Mutating a minibinder against mitochondrial inner membrane protease subunit 2

The target was mitochondrial inner membrane protease subunit 2 from Emiliania huxleyi.

Target sequence: MTQVLSLSERSKRFFLDVARWVPVVLAVQEYVGTVRQTEGRSMQPTMNSTRAWWRIGDLLLLDRWHARSYERGDVVELLSPCEVGDVLIKRVIGVEGDLVRPRCGDGSLVRVPRGHVWVEGDNGPLSHDSNAFGCVPAGLVQSRVAAKILPLSEAGAIECRPPPRDRVIPSRYPRAMRYGD

Starting minibinder sequence: MKDLILFIILYFLAAIEIFIKLKKAIKEAKEEGLSKEETAIKLFLIVINVSNKYLTIFRVFRNEDVYEEWRKEHQ

Folding the sequences together gives this model.
């Protein structure tokens, strides 16, 4: 009797073991941080710098604990405003109150509204970012990219790359100290 | 209340998808002759990718009002 059902019992035990750990994994990913494979070329050369990486994208360490404390020049994970269900990895160029000069406009400055950010990919020509869809609500930012884990030869903290002074005119107060305008 | 119900639904869907993909991946790793370390990495990436998928769905639903506001601004 037990021998007839032994394979089915192993499958049930395996399923229960997996199910038991899923809530723990999800909680850690939601509140502390996770890893994510990135794909595409919008953040080259910072990420996915070689064409040989088409099969396996860089593995990134995402920090959700400090997700609300990003600054200009940080790389963040955000929910795509255009493609619901998609996730974007972009660099924060402008924060609430800043005036940003878009890459491909007529040179006019765009004011970042309250509760919004301006984000861009490091590989401008191949990046669909705020130059195309405008400022993004800050609530869509989900995590801060802390480090690249794989490939190991390139592992390390992601460089904070503040925008050039001619691209962004900062607001009068730092974002952390800002209260209404 | 709705967030809890949604989390429970997504939890069960994630567990089912992880189970199916892990069983398939173990079979594939045996057929390809992958080392113990290579198999562990393959299984780890499956768990993380499926978990990220369902957490993204959860986050989209929690930010439904933000998406509606953004659409109104960008008609």
């Amino acid at each position: 009797m037990t021998q007839v059902l032994s394979l089915s019992e192993r499958s049930k035990r395996f399923f229960l073991d997996v199910a038991r750990w899923v809530p723990v994994v999800l909680a850690v990913q939601e509140y502390v941080g996770t890893v994510r494979q990135t794909e595409g070329r919008s953040m080259q050369p910072t990420m996915n710098s070689t064409r040989a990486w088409w099969r396996i994208g860089d593995l990134l360490l995402l920090d959700r604990w400090h997700a609300r404390s990003y600054e200009r020049g940080d790389v963040v994970e955000l929910l795509s405003p255009c493609e619901v269900g998609d996730v974007l990895i972009k660099r924060v160029i402008g924060v609430e109150g800043d005036l940003v000069r878009p890459r491909c406009g007529d040179g006019s400055l765009v004011r970042v509204p309250r509760g919004h950010v301006w984000v861009e990919g490091d590989n401008g020509p191949l990046s669909h970012d705020s130059n195309a869809f405008g400022c993004v609500p800050a609530g869509l930012v989900q995590s801060r990219v802390a480090a690249k884990i794989l490939p190991l030869s390139e592992a390390g903290a992601i460089e904070c790359r503040p925008p050039p002074r001619d691209r962004v005119i900062p607001s009068r107060y730092p974002r952390a100290m800002r209260y209404g305008d | 209340m709705k967030d809890l119900i949604l989390f429970i639904i997504l939890y069960f869907l994630a567990a089912i998808e992880i189970f199916i993909k892990l069983k398939k991946a173990i079979k594939e790793a045996k057929e390809e002759g992958l080392s113990k370390e290579e198999t562990a990495i393959k299984l780890f990436l499956i768990v993380i990718n499926v978990s990220n998928k369902y957490l993204t769905i959860f986050r989209v639903f929690r930010n439904e009002d933000v998406y509606e506001e953004w659409r109104k601004e960008h008609q």

All structures and binding effects described here came from computation rather than measurement.

The first candidate changed Ile48 to Ala, Arg59 to Ser and Tyr67 to Asp. On the target, Ile48 had touched Val35, Arg59 had formed salt bridges with Glu30 and Glu77, and Tyr67 had rested among Leu79, Pro81, Val84 and Leu140. The result was a large predicted loss, with no reliable model of the complex. Removing several contacts at once while putting a charge against a hydrophobic patch was probably too much, and the starting design remained the parent sequence.

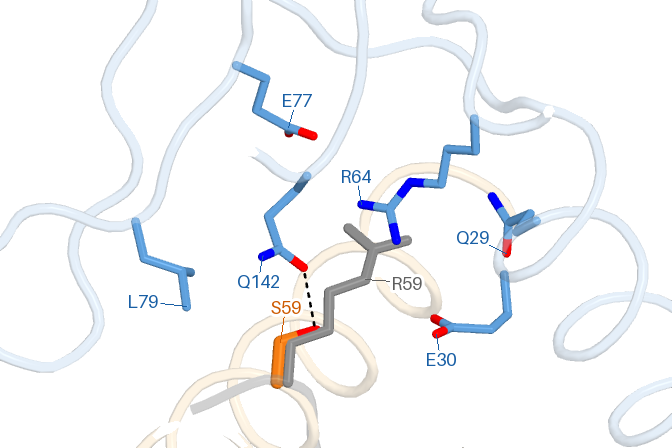
Arg59 to Ser near target Glu30, Arg64 and Glu77, with the old side chain gray, the new one orange and target residues blue. Each close-up shows one of several predicted models, with close polar atoms joined by dashes; some don't hold up in repeat predictions, and the text doesn't count them.

The second candidate changed Phe44 to Tyr and Ile48 to His, both positions that lay against target Val35. A predicted loss followed. Both new residues still reached Val35, and His48 hydrogen-bonded to its backbone, but binder Thr56 lost a hydrogen bond to target Arg36. More polar side chains may have made a poorer cover for the valine.

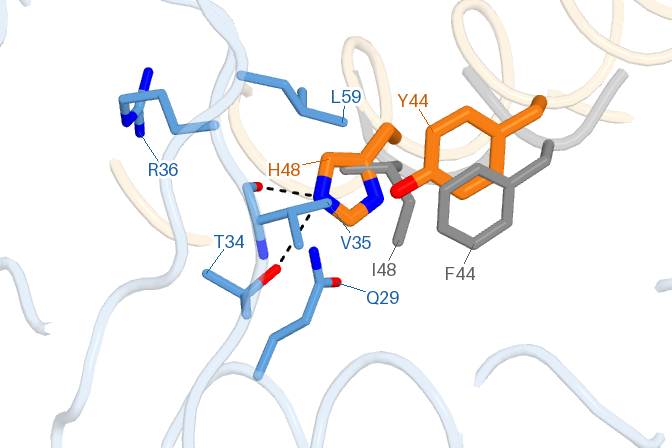
Ile48 to His and Phe44 to Tyr near target Thr34, Val35 and Arg36.

Next, Ala14, which only grazed target Val22, was mutated to Phe. Predicted binding was essentially unchanged. The new ring reached target Leu26, but binder Phe7 lost its own contact there, suggesting that one interaction had simply replaced another. The mutation was not kept.

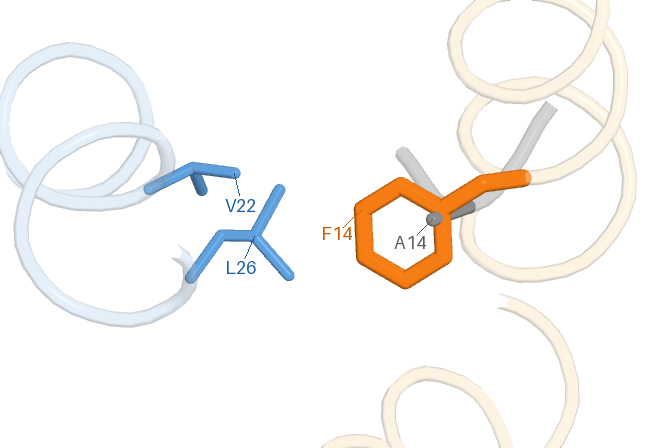
Ala14 to Phe beside target Val22 and Leu26.

The fourth candidate changed Arg59 to Asn alone. Besides its two salt bridges, the arginine had hydrogen-bonded to the backbone of target Gln29 and pressed against target Gln142 and Arg64, the latter also positively charged. This gave a predicted gain and became the parent sequence. Asn59 hydrogen-bonded to target Glu30 and Gln142. A short, neutral amide apparently satisfied these polar neighbors without the repulsion from Arg64, a benefit that outweighed the lost salt bridges.

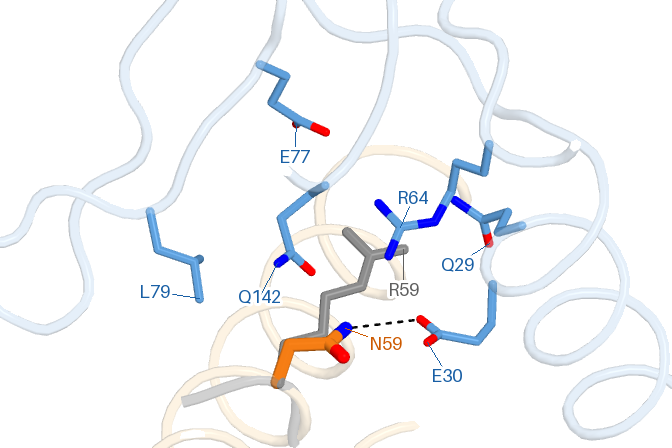
Arg59 to Asn among target Glu30, Arg64 and Gln142.

Asn52 to Ile was then paired with Trp70 to Leu. Asn52 had hydrogen-bonded to target Gln29, Thr34 and the Val35 backbone, while Trp70 had covered target Pro81, Phe133 and Pro137. The pair produced a predicted loss. Ile52 touched only target Arg36, its side chain unable to form hydrogen bonds, and Leu70 reached the prolines but not Phe133. Either deficit could have been responsible.

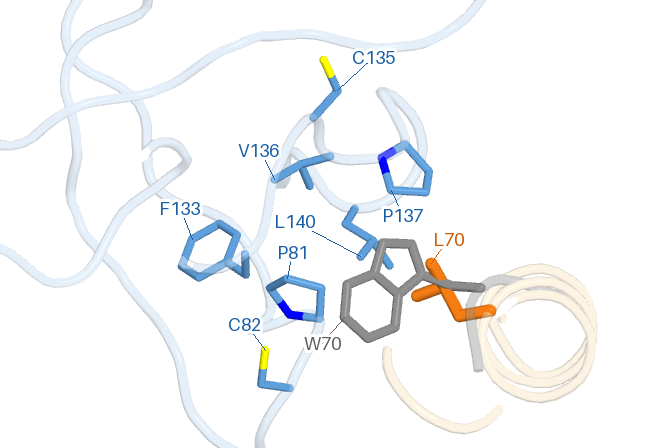
Trp70 to Leu near target Pro81, Phe133 and Pro137.

The sixth candidate changed Ile16 to Val and Ser51 to Pro. Ile16 had touched target Phe15, and Ser51 had hydrogen-bonded to target Gln29. There was no clear predicted gain or loss, so the parent sequence stood. Val16 fell out of steady contact, while Pro51 settled against target Val25 and Gln29. Proline usually strains a helix, but its new packing may have offset the costs.

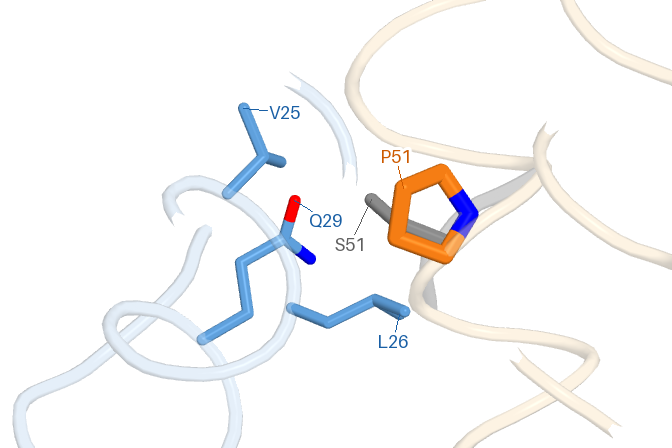
Ser51 to Pro beside target Val25, Leu26 and Gln29.

Binder Phe19, which lay against target Phe14 and Phe15, was mutated to Gln. The prediction stayed about level, and the mutation was set aside. Gln19 still touched Phe15 and added a hydrogen bond to its backbone, perhaps compensating for the lost aromatic packing.

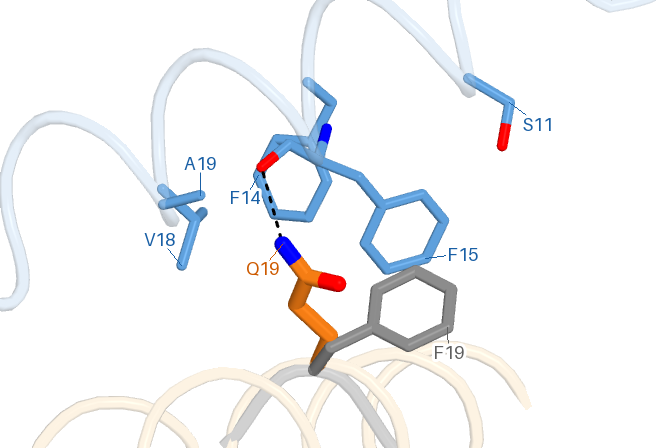
Phe19 to Gln near target Phe14 and Phe15.

The eighth candidate combined Phe19 to Lys, Ile48 to Gln and Asn59 to Leu. These replaced, respectively, contacts with the target's two phenylalanines, a contact with its Val35, and hydrogen bonds to its Glu30 and Gln142. The predicted loss was large, and the binder could not be placed with confidence. Polar groups now stood at two hydrophobic sites and a hydrophobic group at a polar one, a plausible cause, though no single mutation could be blamed.

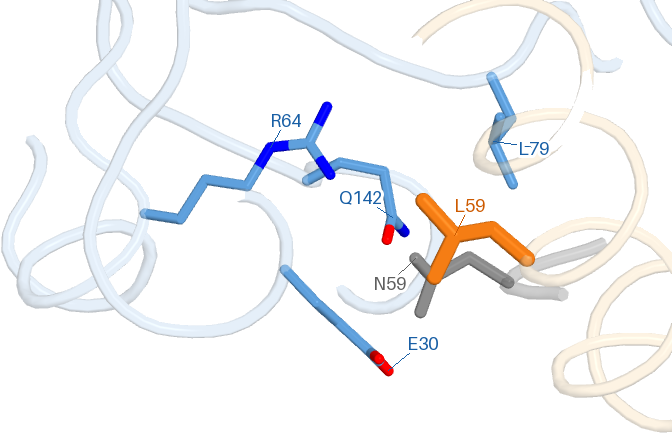
Asn59 to Leu near target Glu30, Arg64 and Gln142.

The ninth candidate changed Ala15 to Ser, Phe58 to Tyr and Arg71 to Asp. Ala15 had touched target Ala19, Phe58 had only brushed target Glu30, and Arg71 had no lasting partner on the target. Together they yielded a predicted gain, and all three entered the parent sequence. Ser15 stayed against Ala19, while Tyr58 and Asp71 made no steady contact, so the mutated residues offered little explanation. Elsewhere, binder Val47 met target Val25 and binder Trp70 hydrogen-bonded to the backbone of target Pro81, hinting at a small change in seating.

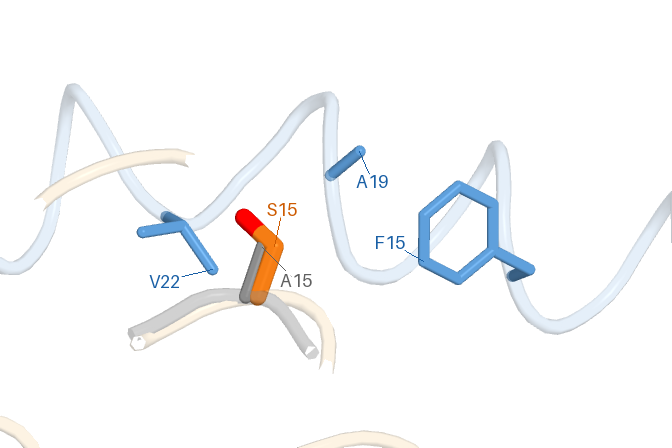
Ala15 to Ser near target Phe15, Ala19 and Val22.

The tenth candidate returned Ser15 to Ala and changed Ser51 to Arg and Tyr67 to Val. On the target, Ser15 had touched Ala19, Ser51 had hydrogen-bonded to Gln29, and Tyr67 had bonded to the Ser80 backbone while covering Pro81, Val84 and Leu140. A large predicted loss resulted, leaving no dependable structure. Because earlier parent sequences had accommodated Ala15, the likelier causes were crowding by the long arginine, the gap left by the tyrosine, or both.

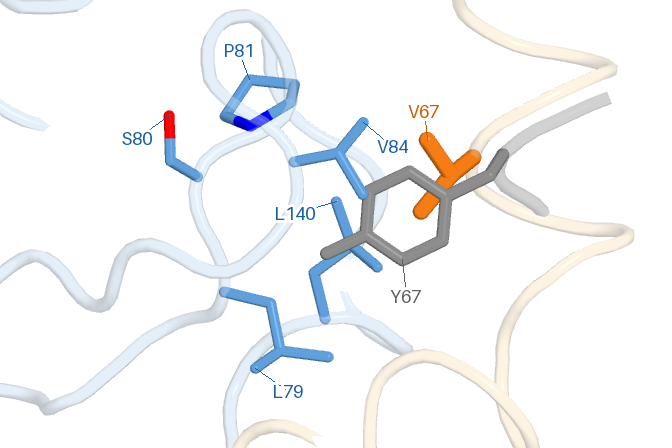
Tyr67 to Val near target Ser80, Pro81, Val84 and Leu140.

Trp70 to Ser was tested by itself. The tryptophan had spanned target Pro81, Phe133 and Pro137 and hydrogen-bonded to the Pro81 backbone. This was a predicted loss. Ser70 scarcely reached Pro137, and binder Asn63 lost contact with target Leu140. In keeping with the earlier leucine candidate, this broad hydrophobic surface seemed to need a large ring.

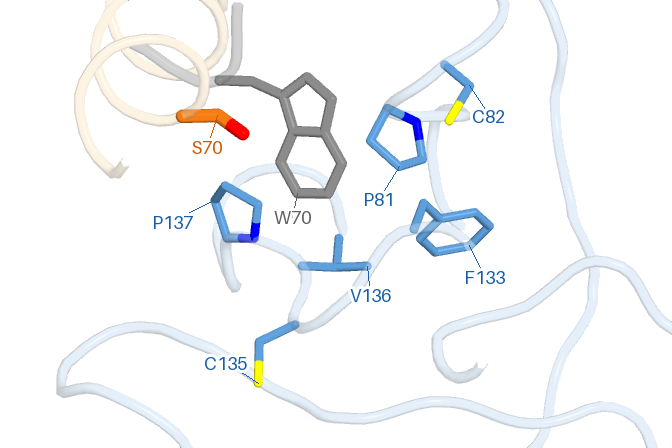
Trp70 to Ser near target Pro81, Phe133 and Pro137.

The twelfth candidate changed Tyr11 to Trp, Asn59 to Leu and Tyr67 to His. On the target, Tyr11 had touched Val22 and Pro23 and bonded to the Ala19 backbone, Asn59 had bonded to Glu30, and Tyr67 had occupied the patch around Pro81. The combination brought a predicted loss. Trp11 preserved the tyrosine's contacts. Leu59 of the binder lost the Glu30 bond, and His67 kept the bond to the target's Ser80 backbone but touched Leu79 in place of Pro81. These two were therefore the more likely sources of the loss.

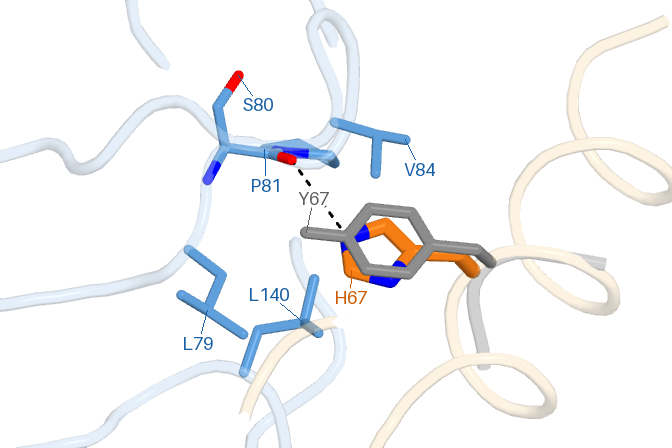
Tyr67 to His among target Leu79, Ser80, Pro81 and Val84.

Leu22 to Gln and Val60 to Met came next. Leu22 had leaned on target Phe14, and Val60 on target Leu79. The outcome was a predicted loss. Gln22 still met Phe14, but with a more polar side chain, while Met60 shifted from Leu79 to target Val84. Either may have fitted less well than the compact hydrophobic residue it replaced.

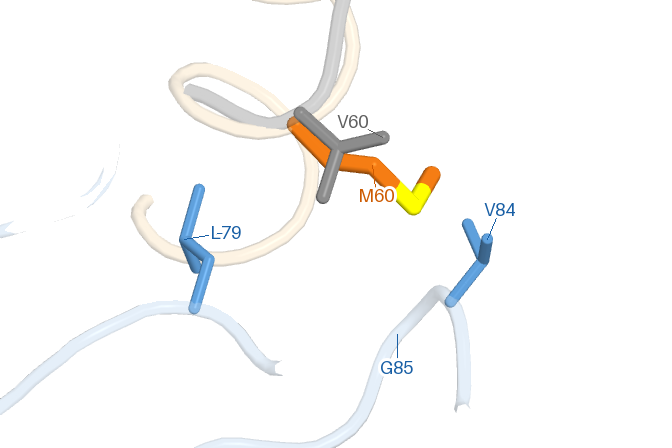
Val60 to Met near target Leu79, Val84 and Gly85.

The fourteenth candidate changed Tyr11 to Val, Phe19 to Lys and Val47 to Asp. Tyr11 had contacted target Ala19, Val22 and Pro23, Phe19 had contacted target Ser11, Phe14 and Phe15, and Val47 had touched target Val25. This caused a large predicted loss, and no trustworthy arrangement of the two proteins emerged. Charged groups are costly to bury, so placing two against a largely hydrophobic target helix was a likely reason.

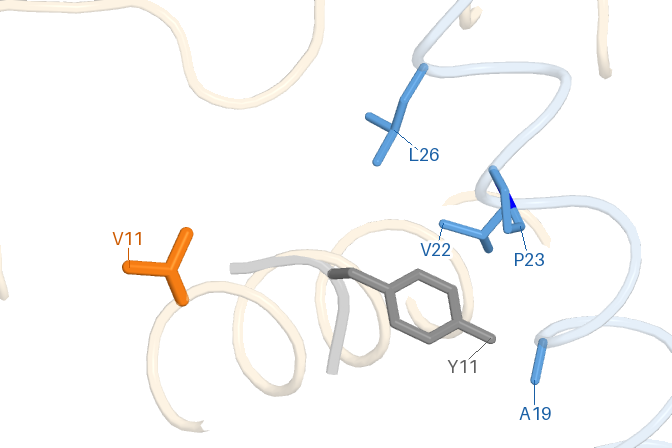
Tyr11 to Val, with the variant overlaid on the earlier design's pose, near target Ala19, Val22 and Pro23.

Phe44, by now only marginally in contact with target Val35, was mutated to Met. The predicted effect was negligible, and Phe44 was retained. Met44 made no steady contact, suggesting that this position contributed little.

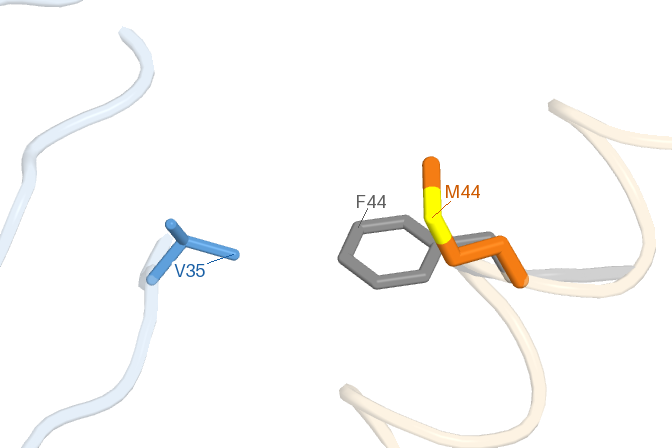
Phe44 to Met beside target Val35.

The sixteenth candidate changed Tyr11 to Ser and Leu45 to Phe. Tyr11 still hydrogen-bonded to the backbone of target Ala19 and touched target Val22 and Pro23, whereas Leu45 had no stable target contact. A predicted gain made this the new parent sequence. Binder Ser11 kept only the Pro23 contact, but Phe45 reached target Leu59. Binder Phe7 also gained target Ala27, and binder Ser15 and Ile18 met target Val22. The smaller residue may have let the helices settle together while the new ring added hydrophobic contact, although neither mutation was tested alone.

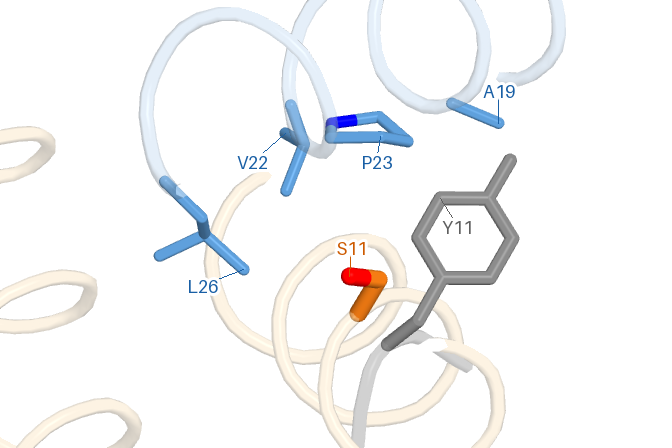
Tyr11 to Ser near target Ala19, Val22, Pro23 and Leu26.

Arg62, which formed a salt bridge with target Glu30, was then mutated to Asn. Predicted binding held about steady, and the parent sequence was kept. Asn62 had no persistent target contact, so the salt bridge appeared dispensable, as those exposed to water often are.

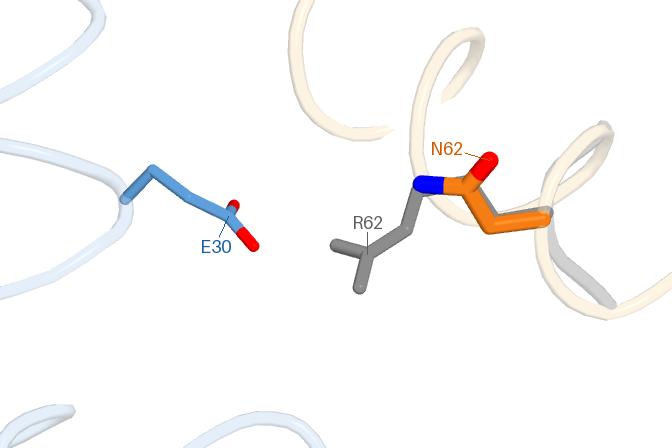
Arg62 to Asn beside target Glu30.

The eighteenth candidate changed Phe7 to Ile and Asn59 to Gln. Phe7 had rested on target Leu26 and Ala27, and Asn59 had hydrogen-bonded to target Glu30 and Gln142. These mutations led to a predicted loss. Gln59 kept both bonds, but Ile7 fell out of contact, and binder Ser11, Ser15 and Ile18 lost their contacts with target Pro23 or Val22. This pointed toward the missing ring, without excluding an effect of the longer amide.

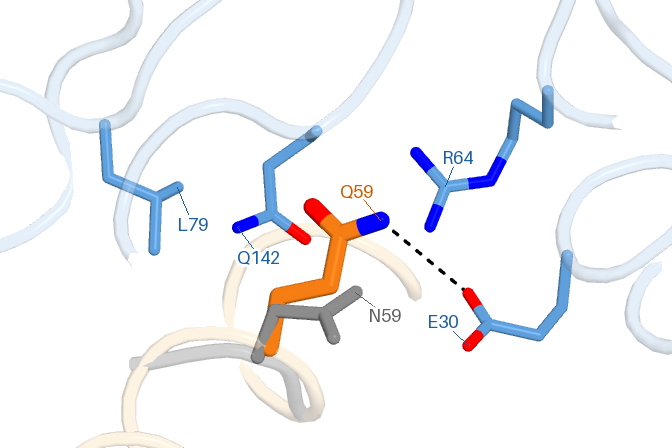
Asn59 to Gln among target Glu30, Leu79 and Gln142.

The sixteenth candidate was thus the best design, a large predicted gain over the start with a confidently modelled interface. It carried Tyr11 to Ser, Ala15 to Ser, Leu45 to Phe, Phe58 to Tyr, Arg59 to Asn and Arg71 to Asp.

Final sequence: MKDLILFIILSFLASIEIFIKLKKAIKEAKEEGLSKEETAIKLFFIVINVSNKYLTIYNVFRNEDVYEEWDKEHQ

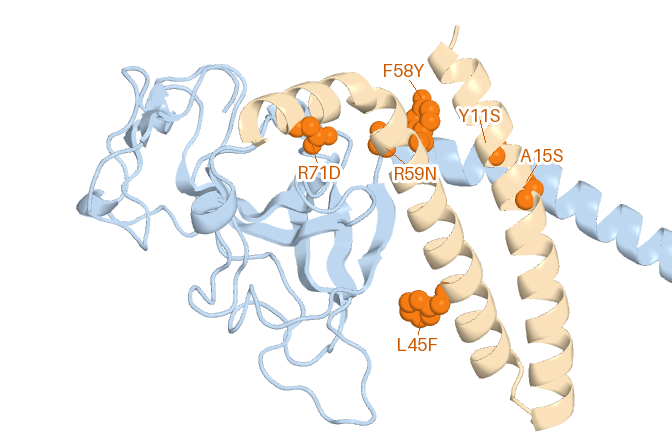
The final complex, with the target pale blue, the binder pale orange and the side chains that differ from the start as orange spheres.

For this target, the predictions favored hydrophobic packing on either side of a polar center. Along the binder's first helix, they favored Phe7 against target Leu26 and Ala27, small residues at 11 and 15, and uncharged residues at 19 and 22 against target Phe14 and Phe15. On the second helix, Phe45 and Ile48 covered target Leu59 and Val35, while Val60, Tyr67 and Trp70 covered the target's Leu79, Pro81, Val84, Phe133, Pro137 and Leu140. Between these groups, neutral amides suited the target: Asn52 for its Gln29, Thr34 and Val35 backbone, and Asn59 for its Glu30 and Gln142.

The clearest evidence, from single mutations, favored Asn over Arg at binder position 59 and a large ring at 70, while positions 14, 44 and 62 tolerated change. The predictions argued against a positive charge beside target Arg64 and, less directly, against charges on the hydrophobic patches, shrinking Phe7 or Tyr67, and replacing the central hydrogen-bonding residues with hydrophobic ones.